Designing a minibinder against a bacterial DUF2249 protein

The starting design was a helical minibinder of 93 residues, directed at a bacterial DUF2249 domain-containing protein.

Target: MEKSFIEMSSDKKYKELFIDVSDYEQPEPFEKVIQLLFKMNRGEYIRMHHRKKPLPLIQFIQENGFDCIVHQGSEIPWEIIIWHKTDLEVEQYCLTQFPA

Starting binder: SILFKVLALLYLYMFERFQGGEDPTWEAFEEFIDEELEQEEEDEEDREERRREIKRRGRRLFEAFMERVRRNPASPRENLRFLGNLIVAAAQQ

In silico complex, binder last:
């Protein structure tokens, strides 16, 4: 018998890097997001709100060591959740919190 | 766009530094930016404002990129490929 696996004592287990770029004109949304992509650590994820679906960014993410969930919302048209592809704990957390 | 220019300058600077084996620094990158911009159109009315904006954004991107490089010591080739893929994505914006 080792230790209990049940408790989550803190408010958040993983750090959310939130950014809303809905009111910016290109290329500002892309620039701001890539700065976060450069700085994102293991145990963190980005939650981004965007007015348009950022297809070139999504492709870059999926090809370059990240993964993402893309949601189309009602008030904020696009929400993109981004994490390091090999960070399996953050991946599981994100898939649970932001179900497709 | 200014973002595309900054990424292209960063790529070229990193390519040169990785071949020479010298550690990248902001001060050396800033000097590189100045040298490259001096070889472009001289009579542009907004030249100094454009130069300042390129350096401001360039510093932010350089510092963020170097933080990534230090935390994830990928090979120079892998880091350059990452930047190249970013430039392609930026061109599609």
């Amino acid at each position: 018998m080792e230790k209990s696996f049940i408790e989550m004592s803190s408010d958040k287990k993983y750090k959310e890097l939130f950014i809303d770029v809905s009111d910016y004109e290109q290329p500002e949304p892309f620039e701001k997001v890539i700065q976060l992509l450069f700085k994102m650590n293991r145990g963190e994820y980005i939650r981004m709100h965007h007015r348009k679906k950022p297809l070139p960014l999504i492709q870059f993410i999926q090809e370059n060591g990240f993964d993402c969930i893309v949601h189309q919302g009602s008030e904020i048209p696009w929400e993109i959740i981004i994490w390091h592809k090999t960070d399996l704990e953050v991946e599981q957390y994100c898939l649970t919190q932001f179900p497709a | 766009s200014i973002l595309f220019k900054v990424l292209a300058l960063l790529y070229l600077y990193m390519f040169e530094r990785f071949q020479g084996g010298e550690d990248p620094t902001w001060e050396a990158f800033e000097e590189f930016i100045d040298e490259e911009l001096e070889q472009e159109e001289e009579d542009e009315e907004d030249r100094e404002e454009r130069r300042r904006e390129i350096k401001r954004r360039g510093r932010r991107l350089f510092e963020a990129f170097m933080e990534r490089v230090r935390r994830n010591p990928a090979s120079p080739r892998e880091n350059l490929r990452f930047l190249g893929n970013l430039i392609v994505a930026a061109a599609q914006q």

The binder lay mainly with its third and fourth helices against a hydrophobic patch formed by target F30, I34, F38 and F60. Binder L61, A64, F65, F82, L86 and A89 covered this patch, while binder R57, R71 and N85 made polar contacts around it. Every structure and binding outcome described here was computed, not measured. Each candidate was made from the best design so far, the baseline, and compared with it. Mutations always refer to the binder.

1. The first candidate combined L3→K, F82→Y and Q93→I. L3 had touched target P27, F30 and E31; F82 target F38, F60, N64 and F66; and Q93 target Q26, F30 and P56. Predicted binding was much weaker, and no reliable arrangement emerged. Bringing a charge and a hydroxyl to greasy surfaces may have been costly, but the effects could not be separated.

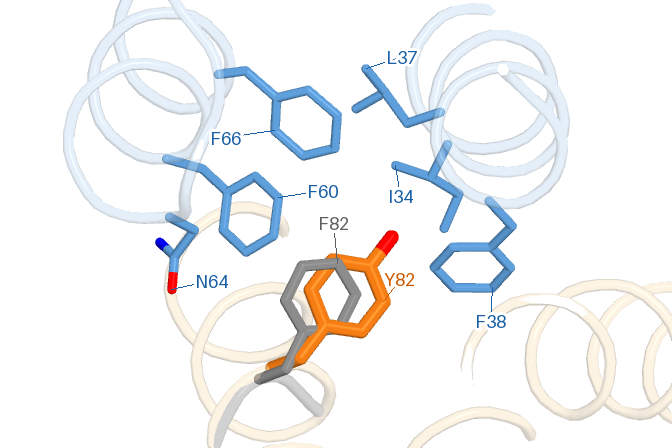
F82→Y superimposed near target F38, F60, N64 and F66, with the old side chain gray, the new one orange and target residues blue. Here and below, any dashes link polar atoms that lie close in one sampled model; the text goes by what most predictions agree on, which may be fewer bonds.

2. R71→L and L86→I came next. R71 had hydrogen-bonded to target N41 and the K39 backbone, while L86 sat among target F30, I34, F38 and F60. The pair came out far behind in the prediction, without a dependable placement. Leucine cannot make arginine's side-chain hydrogen bonds and isoleucine branches nearer the backbone, so either could have been responsible.

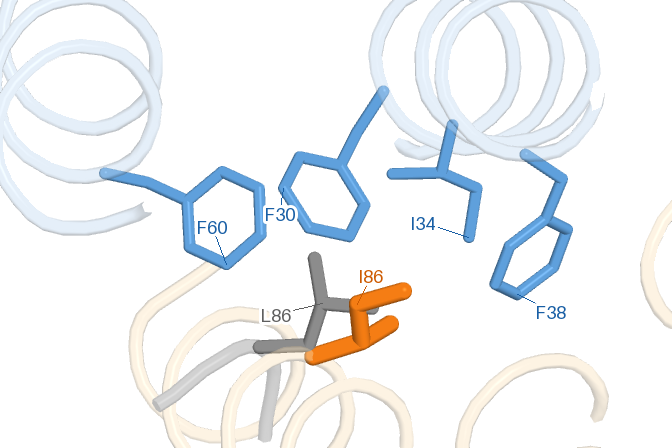
L86→I beside target F30, I34, F38 and F60.

3. N72→R changed a loop residue that had no lasting contact with the target. Predicted binding was stronger, and this became the baseline. The arginine found no regular partner either, so the contacts did not explain the gain.

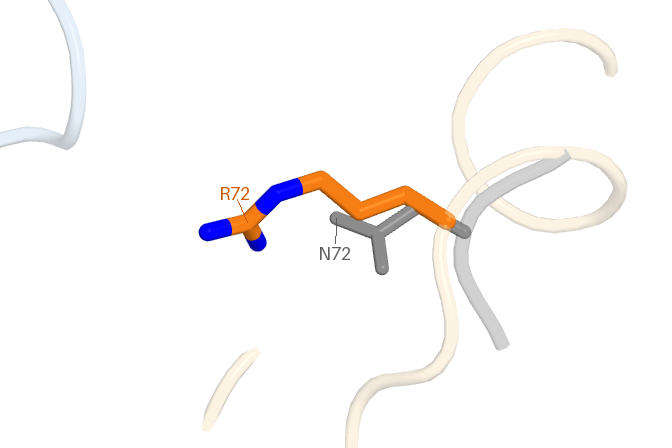
N72→R, with no target residue near enough to draw.

4. In helix 3, F65→M replaced a ring resting on target F38, and E67→L a glutamate grazing target K39. The candidate fell far behind in the prediction. M65 still reached target F38, but L67 engaged nothing. Losing the aromatic pairing, or the negative charge near the lysine, may have mattered.

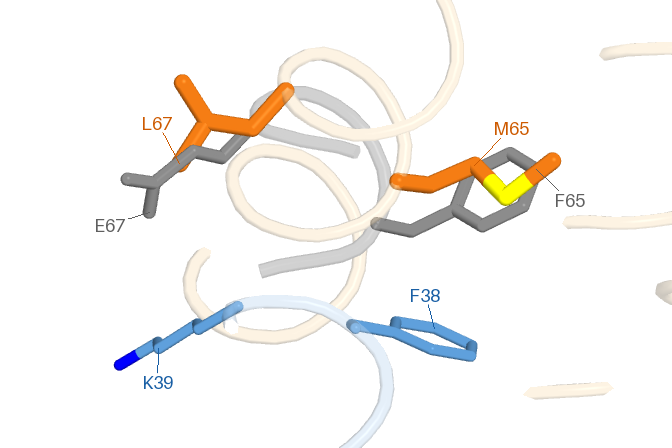
F65→M and E67→L beside target F38 and K39.

5. E40→L and S75→E altered residues outside the interface, while Q93→L replaced the terminal glutamine, which hydrogen-bonded to target Q26. Together they came out ahead in the prediction and were carried forward. L93 lay against target P27, F30 and P56, and binder L61 and E67 gained contact with target Q35 and K39, respectively. Leucine plausibly suited those nonpolar rings, though its contribution was not isolated.

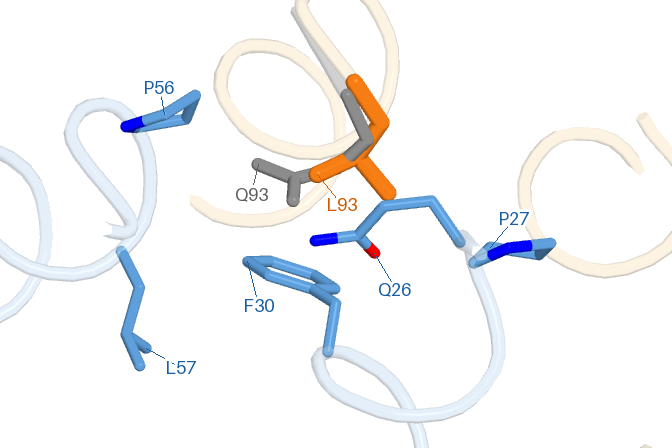
Q93→L among target Q26, P27, F30, P56 and L57.

6. R60→L replaced a helix 3 arginine that formed a salt bridge with target E31. Predicted binding strengthened, giving a new baseline. L60 only brushed target Q35, while binder R71 settled against target K39. The bridge may have been dispensable because binder R57 also paired with that glutamate.

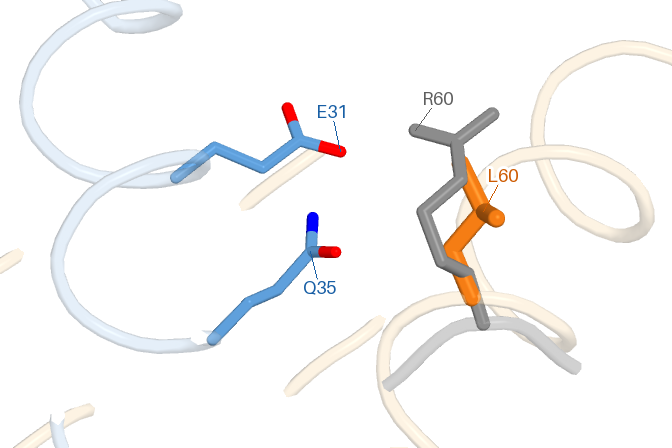
R60→L near target E31 and Q35.

7. L3→I and L93→F changed both ends of the binder, where each leucine touched target P27 and F30. Predicted binding was far weaker, and the complex could not be modelled with confidence. Both replacements were hydrophobic, which suggested that shape mattered at one or both sites.

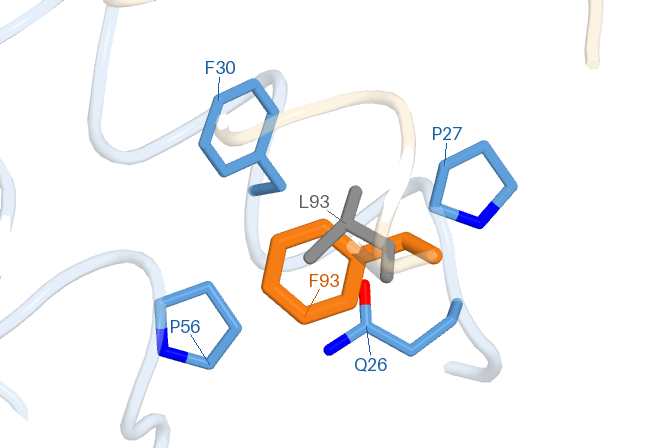
L93→F near target Q26, P27, F30 and P56.

8. L86→A shortened the helix 4 leucine in the middle of the target's hydrophobic patch. This single mutation came out far behind in the prediction. Alanine kept contact with target I34 and F60 but no longer reached F30 or F38, and neighbouring contacts rearranged. It probably left the centre of the interface underfilled.

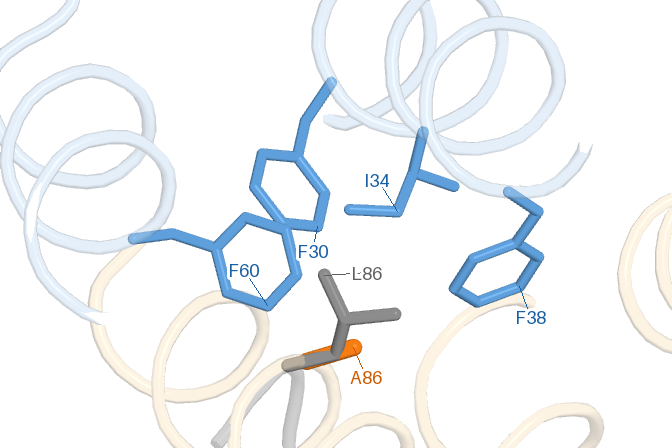
L86→A facing target F30, I34, F38 and F60.

9. A64→W enlarged a helix 3 residue nestled against target Q35, F38 and K39. Predicted binding became much weaker. Tryptophan still touched target Q35 and F38, but the binder shifted, pulling its L61 off target I34 and Q35 and its F65 off target F38. There was apparently too little room for the large ring.

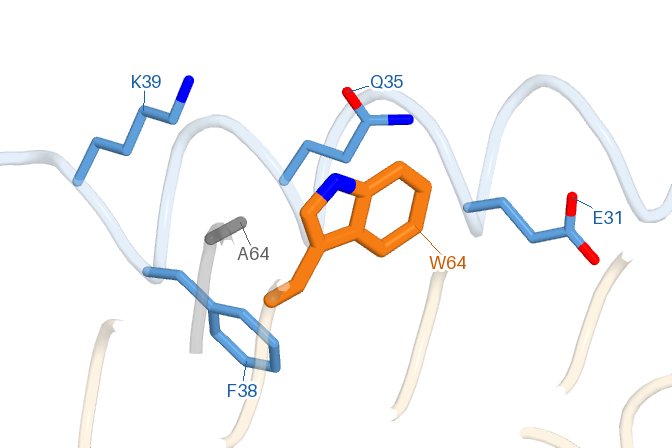
A64→W beside target E31, Q35, F38 and K39.

10. E67→K reversed the charge beside target K39, and A89→L enlarged a helix 4 residue touching target F30. The prediction put this candidate far behind. L89 reached target F30, P56, L57 and F60, but binder N85 and Q92 lost their packing against target N64 and P56, respectively. Crowding there, or repulsion between binder K67 and target K39, could have outweighed the added contacts.

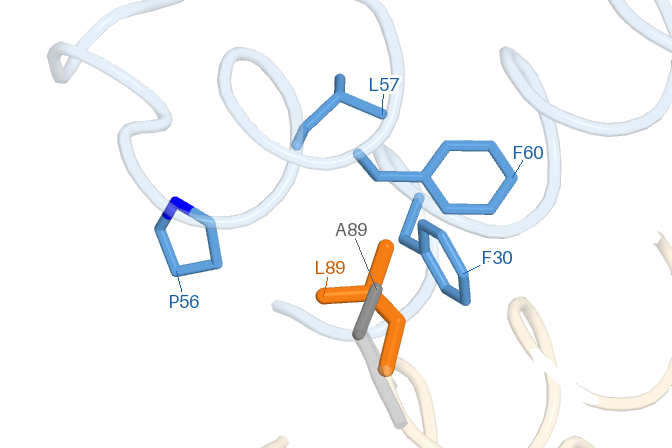
A89→L among target F30, P56, L57 and F60.

11. F82→Q put a polar amide in place of the helix 4 ring lying against target F38, F60, N64 and F66. Predicted binding was far weaker. The binder adopted a different orientation, with Q82 holding no persistent contact. This aromatic surface seemed to need a nonpolar partner.

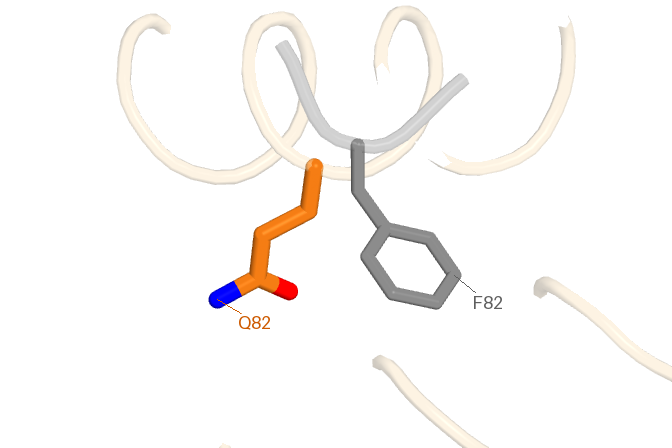
F82→Q in superimposed binders, with no target residue near enough to draw.

12. R57→E, E67→L and A89→S changed the residues meeting target E31, K39 and F30, respectively. The trio came out far behind in the prediction. The binder sat differently, and none of the new side chains engaged the target consistently. Placing glutamate opposite target E31 was a plausible cause, though only one of several.

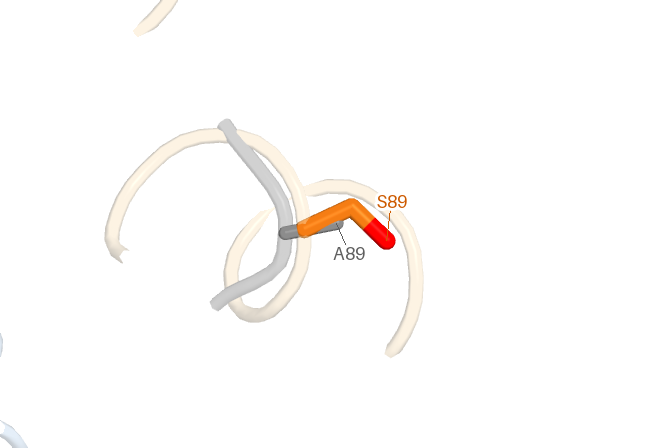
A89→S in superimposed binders, with no target residue near enough to draw.

13. R57→P replaced the salt-bridge partner of target E31, and L86→F the central leucine contacting target F30, I34, F38 and F60. Predicted binding weakened sharply, with no trustworthy model of the complex. Proline may have disrupted helix 3 as well as removing the charge, or phenylalanine may have overfilled the patch.

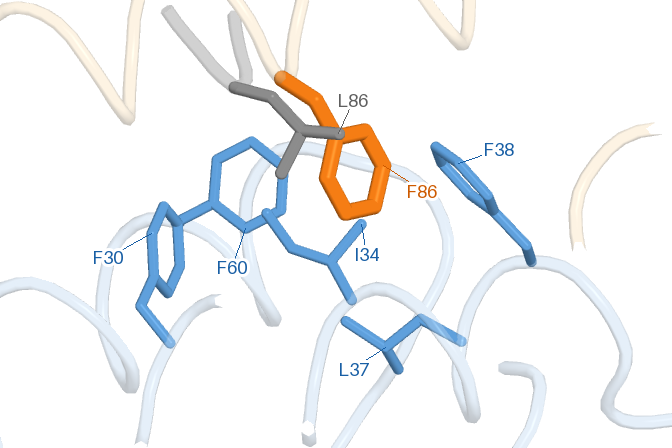
L86→F among target F30, I34, L37, F38 and F60.

14. F82→S, A89→R and L93→T made hydrophobic positions polar or charged. F82 had covered target F38 and F60, while A89 and L93 met target F30. The candidate landed far behind in the prediction, and its placement was uncertain. Stripping so much nonpolar surface from the interface was the likely reason.

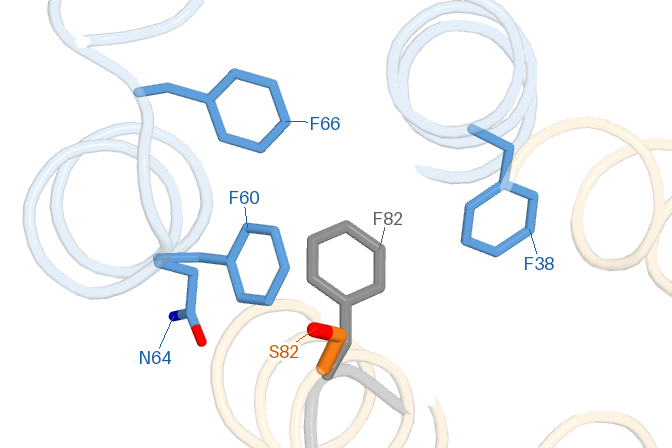
F82→S superimposed near target F38, F60, N64 and F66.

15. L61→F enlarged the helix 3 residue touching target I34 and Q35. Predicted binding was weaker. The ring contacted target E31, I34 and F38, but binder A64 lost target K39 and binder R71 no longer rested against target N41. The extra bulk probably disturbed the fit further along the helix.

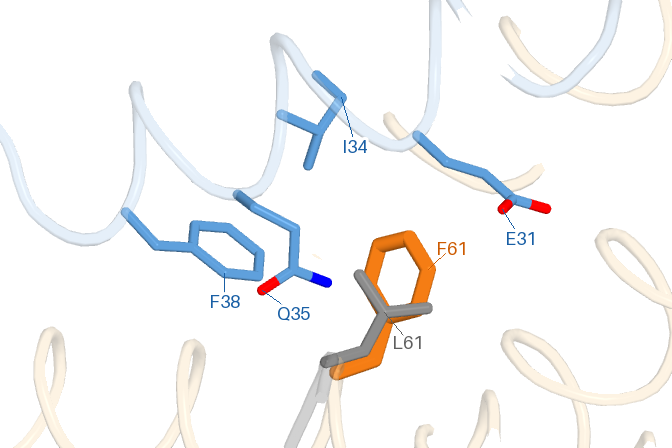
L61→F beside target E31, I34, Q35 and F38.

16. R68→G removed a helix 3 side chain lying against target F38, and F82→L trimmed the ring contacting target F38, F60, N64 and F66. The pair came out ahead in the prediction and became the baseline. G68 hardly reached the target, while L82 retained target F38 and F60. Binder R72 now met target H84 and hydrogen-bonded to the backbone of target F38 and M40, bonds that binder R71 gave up. Smaller side chains may have let this region reseat, but neither mutation was tested alone.

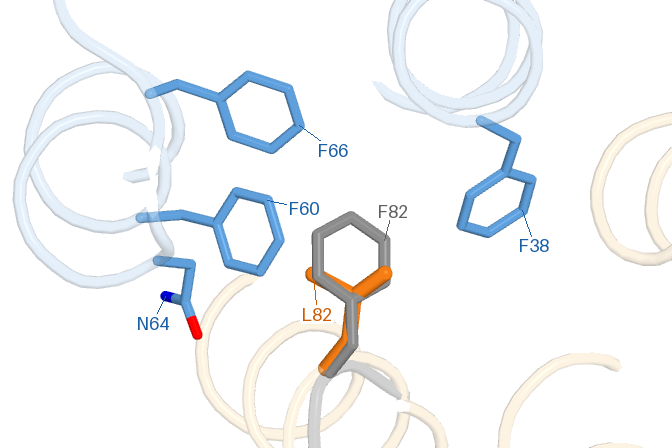
F82→L near target F38, F60, N64 and F66.

17. L93→W replaced the terminal leucine, by then touching target Q26, P27, F30 and P56. Predicted binding was essentially unchanged, so the baseline stayed. Tryptophan kept target F30 and P56. Elsewhere, gains such as a salt bridge from binder E67 to target K39 apparently offset losses such as binder A89's contact with target F30. This tolerance of a large ring hinted that L3→I had been the costlier mutation in candidate 7.

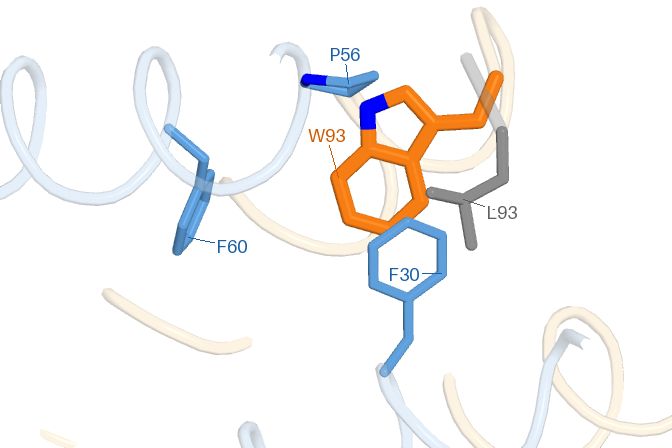
L93→W in superimposed binders near target F30, P56 and F60.

The best design was candidate 16, carrying E40→L, R60→L, R68→G, N72→R, S75→E, F82→L and Q93→L. It came out far ahead of the start in the prediction, with a confidently modelled interface.

Final binder: SILFKVLALLYLYMFERFQGGEDPTWEAFEEFIDEELEQLEEDEEDREERRREIKRRGRLLFEAFMEGVRRRPAEPRENLRLLGNLIVAAAQL

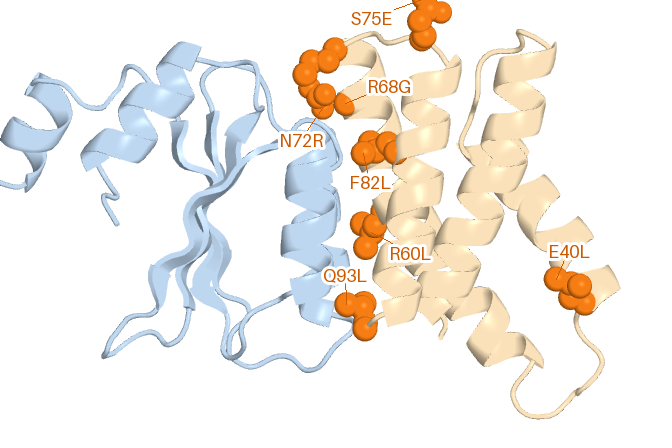
The whole final complex, with the target pale blue, the binder pale orange and side chains that differ from the start as orange spheres.

The predictions favored closely fitted nonpolar cover for target F30, I34, F38 and F60. On the binder, that meant leucine at 86 and 61, a hydrophobic residue such as leucine at 82, and a small residue at 64. Position 93 accepted leucine or tryptophan. Keeping L3, F65 and A89 was also favored, although these were changed only in combinations.

Around the patch, the favored design placed binder R57 opposite target E31, binder E67 beside target K39, and binder N85 against target N64. Binder arginines at 71 and 72 hydrogen-bonded to the backbone of target F38 to M40. The predictions argued against shrinking binder 86 to alanine, making 82 polar, or putting bulky rings at 61 or 64, and less certainly against like charges facing target E31 or K39.